Side-chain changes in a 74-residue minibinder against a MerR-type HTH domain

The surface covered by the binder is strongly basic at one end and greasier at the other. It belongs to an HTH merR-type domain-containing protein from Chloroflexota, a member of a family best known for binding DNA. Arginines and a lysine crowd together on one side, while isoleucine, alanine, serine, histidine and glutamine line the rest.

Target sequence: MAKPQSSSAPIAQPSSSSNRISGVYVISVAARLVDMHPQTLRKYDKEGLVRPQRSEGSRRLYSDSDVERLRVIRRLADELGLNLNGVSLVLDLVRSLTDIVSLLESSPEVSDTRAARVAADELRQILSYVGAD

Starting binder sequence: SEEEFEEEFEEFIDEMVELLRRGKFEELIRIIIEHSSSKEQAKFYLDAAIDAVDDDDIDYEELERMLEEMWRRR

The predicted pose of the binder on its target:
């Protein structure tokens, strides 16, 4: 089935690709990528779980990192059975662990130590357990 | 041109947002269907208008059910 690309897709997005530009997705596309309903994505924005940028026209624009965060949420809800409070807690932990890894790797005087490299590796393993790597 | 096309899209979405704010839901869905060549395109327009209005008091599930029903009957 051929889609009328010029009539359906370019209206829907900023430019050349029918469902995305580099690193930015409108809500309907982001929702499809993570197999969620657009209203779920709106809920997560309102509750602070995933805060996308806004276009000049007030529509949500999700980054690649926003989409990856949505995938983590889906894993936590579906595979671990966490309710919204549990998901929020794990996301806060993931953010804190990611910040620590960044700190360990951003200072040359720290990052060159074996202790810092081992700590960063262990933290990355923890992050990979929940798909946040 | 791309600029004229995007401007026409934004104007269309602005009109749909106004209908949403006025509670003209059946008129909104009818117009969206009239401007759509497929149900996928109609859903895309509806999602864009819903996202732009960003109003928690609007029953979006009911709008989606109306779209499905009215598309089937067109």
């Amino acid at each position: 089935m051929a889609k009328p690309q010029s009539s359906s897709a370019p209206i829907a997005q900023p430019s050349s690709s029918s469902n995305r530009i580099s690193g930015v997705y409108v809500i309907s596309v982001a929702a499809r990528l993570v197999d969620m309903h657009p209203q779920t994505l709106r809920k997560y924005d309102k509750e602070g779980l995933v805060r996308p940028q806004r276009s000049e026209g007030s529509r949500r624009l999700y980054s690649d990192s926003d989409v990856e965060r949505l995938r983590v949420i889906r894993r936590l809800a579906d595979e671990l059975g966490l309710n919204l409070n549990g998901v929020s807690l794990v996301l806060d932990l993931v953010r804190s662990l990611t910040d620590i890894v960044s700190l360990l790797e951003s200072s040359p005087e720290v990052s060159d130590t074996r202790a810092a490299r081992v700590a960063a590796d262990e933290l990355r393993q923890i992050l990979s357990y929940v798909g946040a790597d | 041109s791309e600029e004229e096309f995007e401007e026409e899209f934004e104007e269309f979405i602005d009109e749909m947002v106004e209908l949403l704010r006025r509670g003209k839901f059946e008129e909104l869905i009818r117009i969206i269907i009239e401007h759509s060549s497929s149900k996928e395109q109609a859903k895309f327009y509806l999602d864009a208008a819903i996202d732009a209005v960003d109003d928690d008091d609007i029953d979006y599930e009911e709008l989606e059910r109306m779209l499905e029903e009215m598309w089937r009957r067109r």

The structures and the effects on binding all came from a prediction model; they are reasonable guesses, not measurements.

In the starting model, Phe5 and Phe9 in helix 1 of the binder lay against the target's Ile11 and Ala12, and the binder's Glu10 formed a salt bridge with the target's Arg59. Helix 3 supplied Phe44, Asp47 and Asp51, which met Ala12, Ser28, Ile27, Arg59 and Arg60 of the target. In the loop that follows, the binder's Asp54 and Asp56 faced the basic cluster, and in helix 4 Tyr60 and Glu64 reached the target's Gln39 and His37. Each trial below was made on the best-predicted design so far, called the parent sequence.

Trial 1 combined E6D in helix 1 with D54A in the loop after helix 3. The pair was predicted to bind far worse, and the parent sequence was kept. Glu6 had only grazed the target's Pro14, whereas Asp54 had formed salt bridges with Arg42, Lys46, Arg54 and Arg60 of the target. The model no longer placed the variant with confidence. Alanine carries no charge to answer four basic residues, which may be the reason, but the two changes were not separated here.

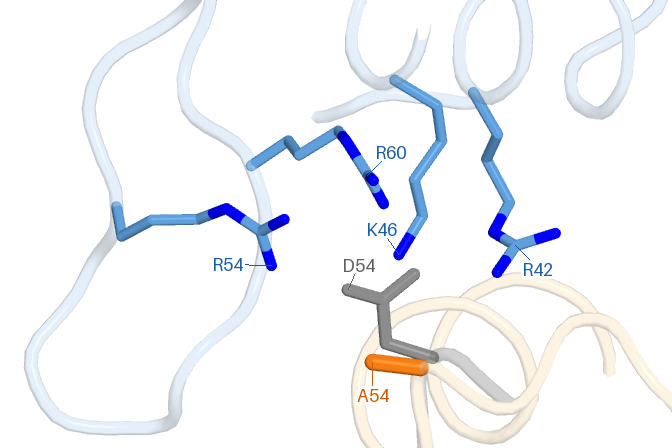
Close-up of D54A laid onto the earlier design's pose, with the old side chain in gray, the new one in orange and the target's Arg42, Lys46, Arg54 and Arg60 in blue. Dashes in these pictures mark polar contacts in a single prediction; the description keeps to bonds found in a majority of the models.

Trial 2 tested D54Y alone. It was predicted to bind far worse, so the parent sequence stood. The same four salt bridges were at stake, and again no reliable placement on the target emerged. Tyrosine is large and can make contacts of its own, but it is uncharged at this site, and the likely cause is the loss of the negative charge among the target's arginines and lysine.

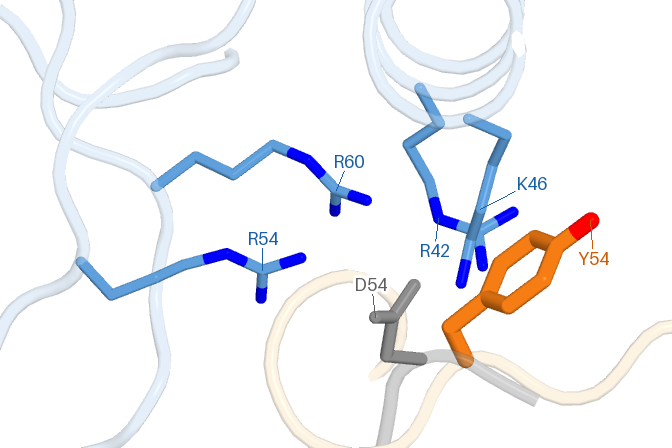
Close-up of D54Y laid onto the earlier design's pose, with the target's Arg42, Lys46, Arg54 and Arg60.

Trial 3 tested Y60W in helix 4. The variant was predicted to bind better and became the parent sequence. Tyr60 had rested on the target's Gln39; Trp60 covered both Gln39 and His37. The larger aromatic ring system probably suits this patch because it offers more surface to two neighboring side chains. The binder's Ala52 also gained a contact with the target's Arg59.

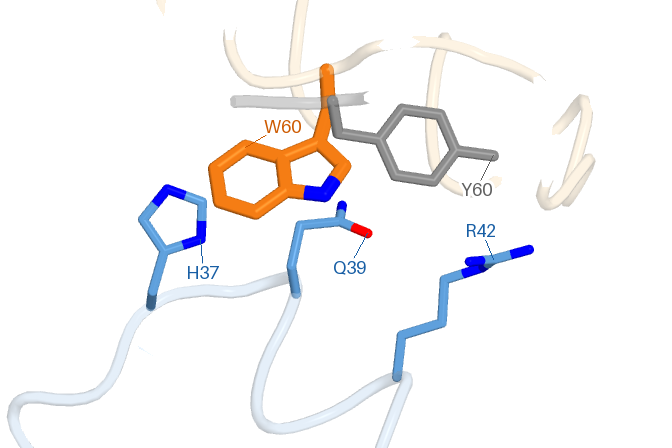
Close-up of Y60W, with the target's His37, Gln39 and Arg42.

Trial 4 tested D47F in helix 3. It was predicted to bind far worse, and the parent sequence was retained. Asp47 had sat against Ser28 and Pro38 of the target. With phenylalanine there, the model gave no trustworthy placement, so there were no new contacts to interpret. A bulky, nonpolar ring in place of a small acid may have been hard to accommodate in this version of the binder.

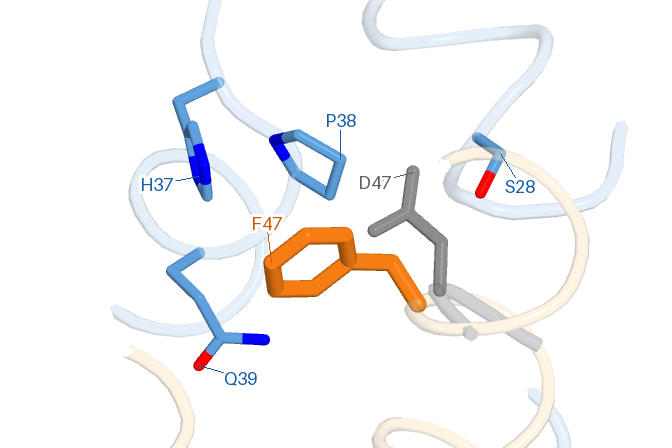
Close-up of D47F, with the target's Ser28, His37, Pro38 and Gln39.

Trial 5 tested D47N at the same position. This too was predicted to bind far worse, leaving the parent sequence in place. Asparagine is close to aspartate in size but has no charge. It kept the contact with the target's Pro38 and lost the one with Ser28. That single loss looks too small to account for so large a drop, and the contacts offer no fuller explanation.

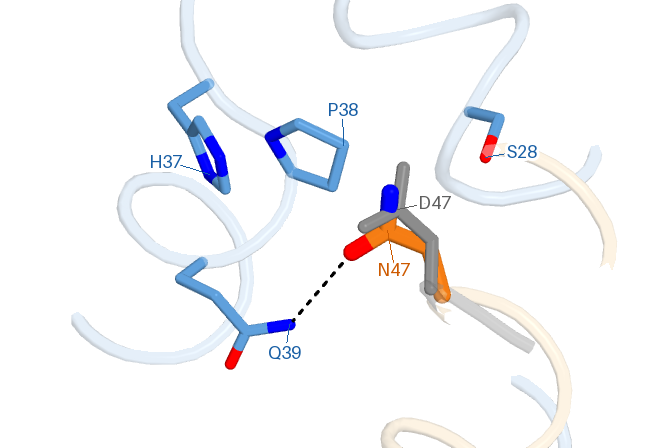
Close-up of D47N, with the target's Ser28, His37, Pro38 and Gln39.

Trial 6 tested E15L in helix 1. The variant was predicted to bind far worse, and the parent sequence did not change. Glu15 had held no lasting contact with the target, so no interaction was visibly given up, yet confidence in the placement disappeared. The contacts do not explain this result.

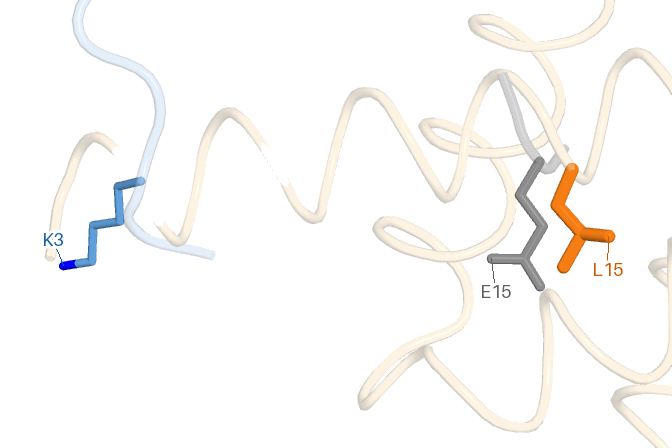
Close-up of E15L, with the target's Lys3.

Trial 7 combined A48E and A52V, both in helix 3. The pair was predicted to bind better and became the parent sequence. Ala48 had only brushed the target's Arg59. Glu48 lay against Val26, hydrogen-bonded to both the side chain and the backbone of Ser28, and formed a salt bridge with Arg59. Val52 kept the contact with Arg59 that Ala52 had made. Phe44 of the binder gained a contact with Ser28, while Asp47 lost its contact with Ser28 and Asp51 its packing against Arg59. A longer, charged side chain at position 48 plausibly suits a serine and an arginine, but the share owed to each change is unknown.

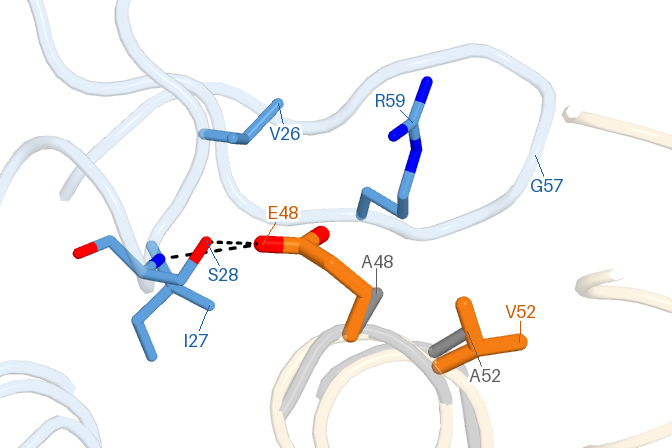
Close-up of A48E and A52V, with the target's Val26, Ile27, Ser28, Gly57 and Arg59.

Trial 8 combined F12Y in helix 1 with I50Y in helix 3. Together they were predicted to bind far worse, and the parent sequence was kept. Phe12 had packed against the target's Ile11, and Ile50 had just touched Gln39. Neither new tyrosine could be placed confidently. Each change adds a polar hydroxyl to a nonpolar position, which may have been unfavorable, but the trial cannot say which one did the harm.

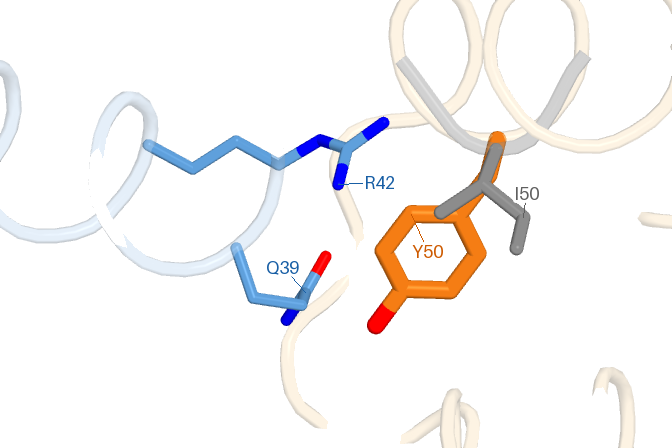
Close-up of I50Y, with the target's Gln39 and Arg42.

Trial 9 tested E10Q in helix 1. It was predicted to bind about equally well, so the parent sequence remained. Glu10 had formed a salt bridge with the target's Arg59; Gln10 formed a hydrogen bond to it instead. The binder's Glu48 also lost its salt bridge with Arg59. Because glutamine is uncharged but still polar, the remaining hydrogen bond may have made up for part of the loss.

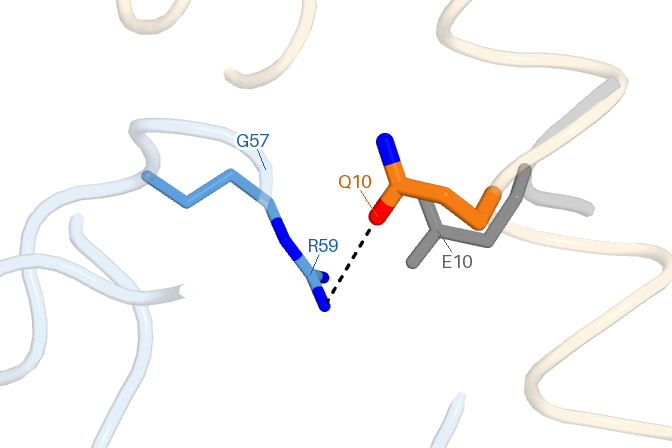
Close-up of E10Q, with the target's Gly57 and Arg59.

Trial 10 returned to D47F, now in a parent sequence carrying Glu48, Val52 and Trp60. This time the change was predicted to bind better, and the result became the parent sequence. Asp47 had touched only Pro38 of the target, while Phe47 covered His37, Pro38 and Gln39. The modelled pose shifted, and some contacts were lost: Tyr45 with Ile11, Glu48 with Arg59 through its salt bridge, and Asp54 with Lys46. The broad nonpolar ring probably gained more on its patch than these losses cost. The earlier failure of the same change shows that its effect depended on the surrounding sequence, though the contacts do not show how.

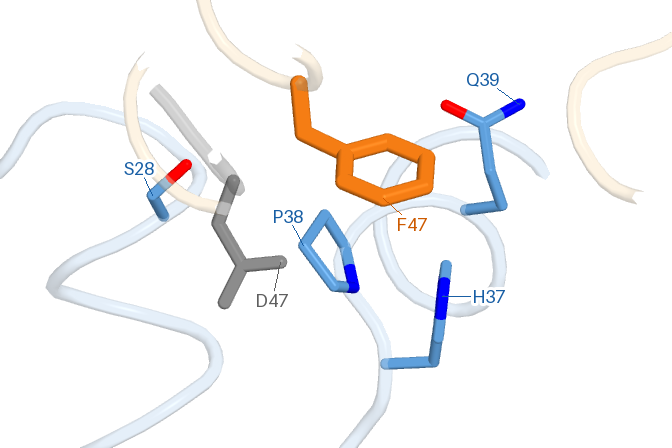
Close-up of D47F, with the target's Ser28, His37, Pro38 and Gln39.

Trial 11 tested E7R in helix 1. No real difference in binding was predicted, and the parent sequence was kept. Neither Glu7 nor Arg7 held a lasting contact with the target, although the pose moved. Reversing the charge probably mattered little because the side chain takes no part in the interface.

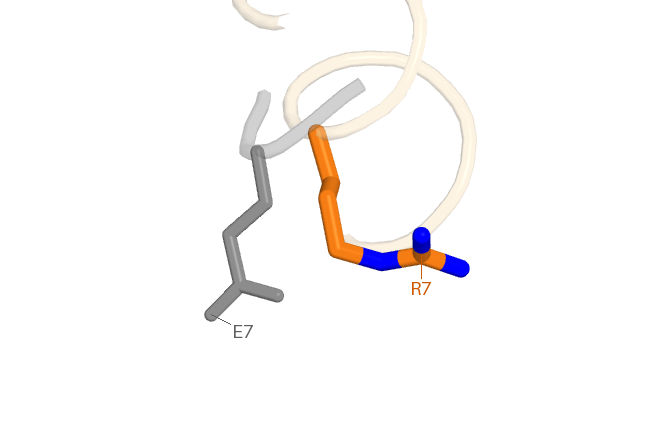
Close-up of E7R; no target residue is close enough to be drawn.

Trial 12 combined E2V with E7R, both in helix 1. Predicted binding was again about the same, and the parent sequence held. None of the old or new side chains made a steady contact with the target, which fits the flat result, even though the pose shifted.

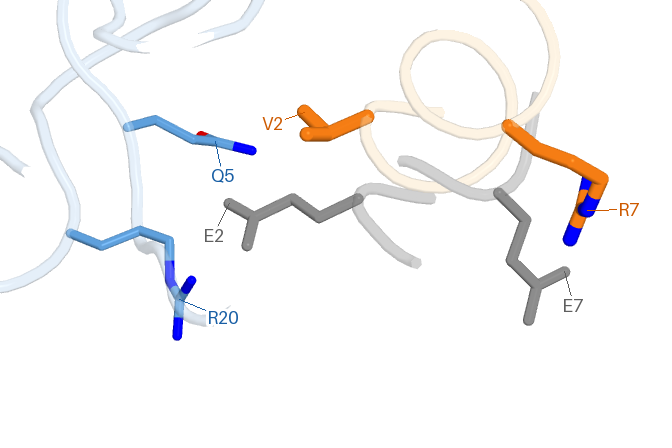
Close-up of E2V and E7R, with the target's Gln5 and Arg20.

Trial 13 combined E3A with E7R in helix 1. The pair was predicted to bind much as before, so the parent sequence stayed. Positions 3 and 7 lacked steady target contacts before and after the change. Removing one negative charge and reversing another therefore had no visible partner to affect.

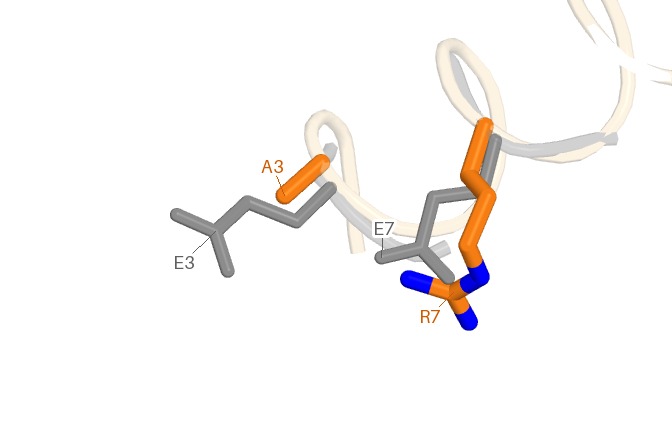
Close-up of E3A and E7R, the old binder laid onto the new pose; no target residue is close enough to be drawn.

Trial 14 tested E10W in helix 1. Its predicted binding was about the same, and the parent sequence was not replaced. In this parent, Glu10 only skimmed the target's Arg59, whereas Trp10 packed against both Val26 and Arg59. The pose also shifted. The added aromatic contact brought no predicted gain, and the contacts do not reveal what offset it.

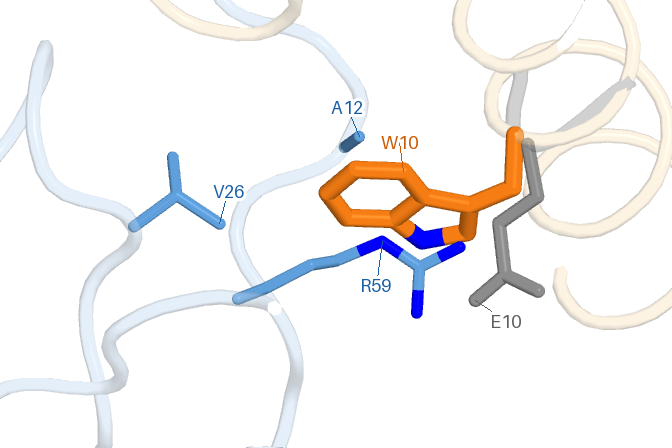
Close-up of E10W, the old binder laid onto the new pose, with the target's Ala12, Val26 and Arg59.

Trial 15 tested I50L in helix 3. The variant was predicted to bind about as well as the parent sequence, which was retained. Ile50 had made slight contact with the target's Gln39, and Leu50 made none that lasted. The two side chains are alike in size and both nonpolar, so a small effect is unsurprising.

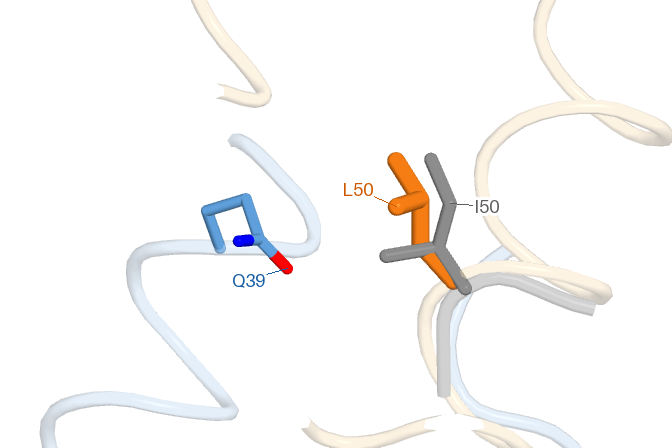
Close-up of I50L, with the target's Gln39.

Trial 16 tested E2V alone in helix 1. Predicted binding was essentially unchanged, and the parent sequence stood. Glu2 had no steady partner on the target, and Val2 merely grazed Gln5 in a shifted pose. So slight a contact probably contributes little.

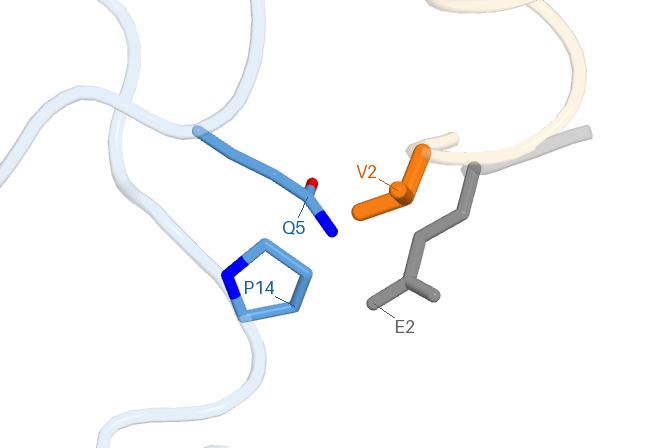
Close-up of E2V, the old binder laid onto the new pose, with the target's Gln5 and Pro14.

Trial 17 tested E6H in helix 1. It was predicted to bind about the same, and the parent sequence was kept. Neither Glu6 nor His6 made a steady contact with the target, although the pose moved. With no partner nearby to lose or gain, the change in charge probably had little to act on.

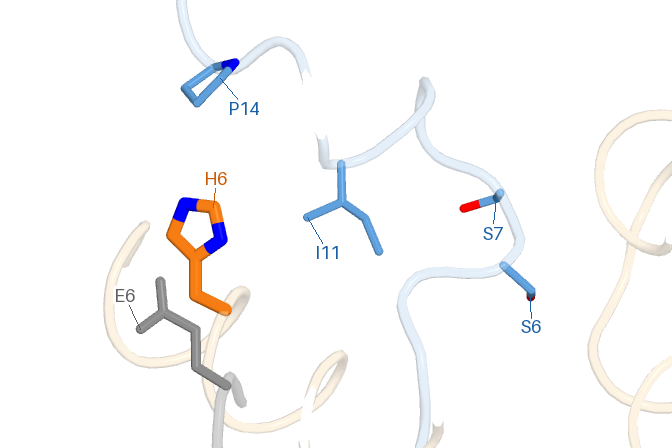
Close-up of E6H, with the target's Ser6, Ser7, Ile11 and Pro14.

The best design overall was the one from trial 10, carrying D47F, A48E, A52V and Y60W. It was predicted to bind far better than the starting design, with a confidently modelled interface.

Final binder sequence: SEEEFEEEFEEFIDEMVELLRRGKFEELIRIIIEHSSSKEQAKFYLFEAIDVVDDDDIDWEELERMLEEMWRRR

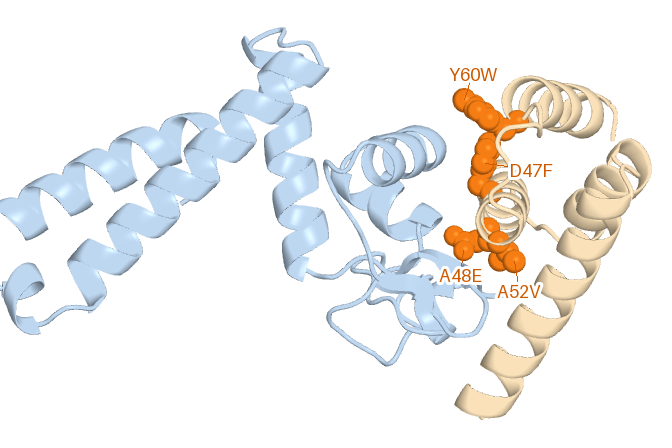
The whole final complex, with the target in pale blue, the binder in pale orange and the side chains that differ from the start as orange spheres.

For this target, the predictions favor a binder whose interface is carried by helix 3, the loop after it and the start of helix 4. The basic cluster calls for acids. Asp54 met Arg42, Arg54 and Arg60 in the final model, Asp56 met Arg42 and Lys46, and Asp51 met Arg60. Of these, only position 54 was tested, and replacing its aspartate with tyrosine was predicted to be very costly.

The patch formed by the target's His37, Pro38 and Gln39 favors broad aromatic side chains: tryptophan at position 60 and, once the rest of helix 3 suits it, phenylalanine at position 47. That second preference is conditional, since the same phenylalanine was predicted to do badly before positions 48 and 52 changed. Around the target's Val26 and Ser28, a glutamate at position 48 looks suitable, with valine at 52 against Arg59, though these two were only tested together.

Helix 1 offered little to gain. Changes at positions 2, 3, 6, 7 and 10 in the later parent sequences were predicted to be neutral, even when tryptophan at 10 added contacts. It is not free of risk, however: leucine at 15 was predicted to be very harmful for no visible reason. The predictions also advise against removing the acid at 54, and against placing tyrosines at 12 and 50 together, although leucine at 50 was tolerated.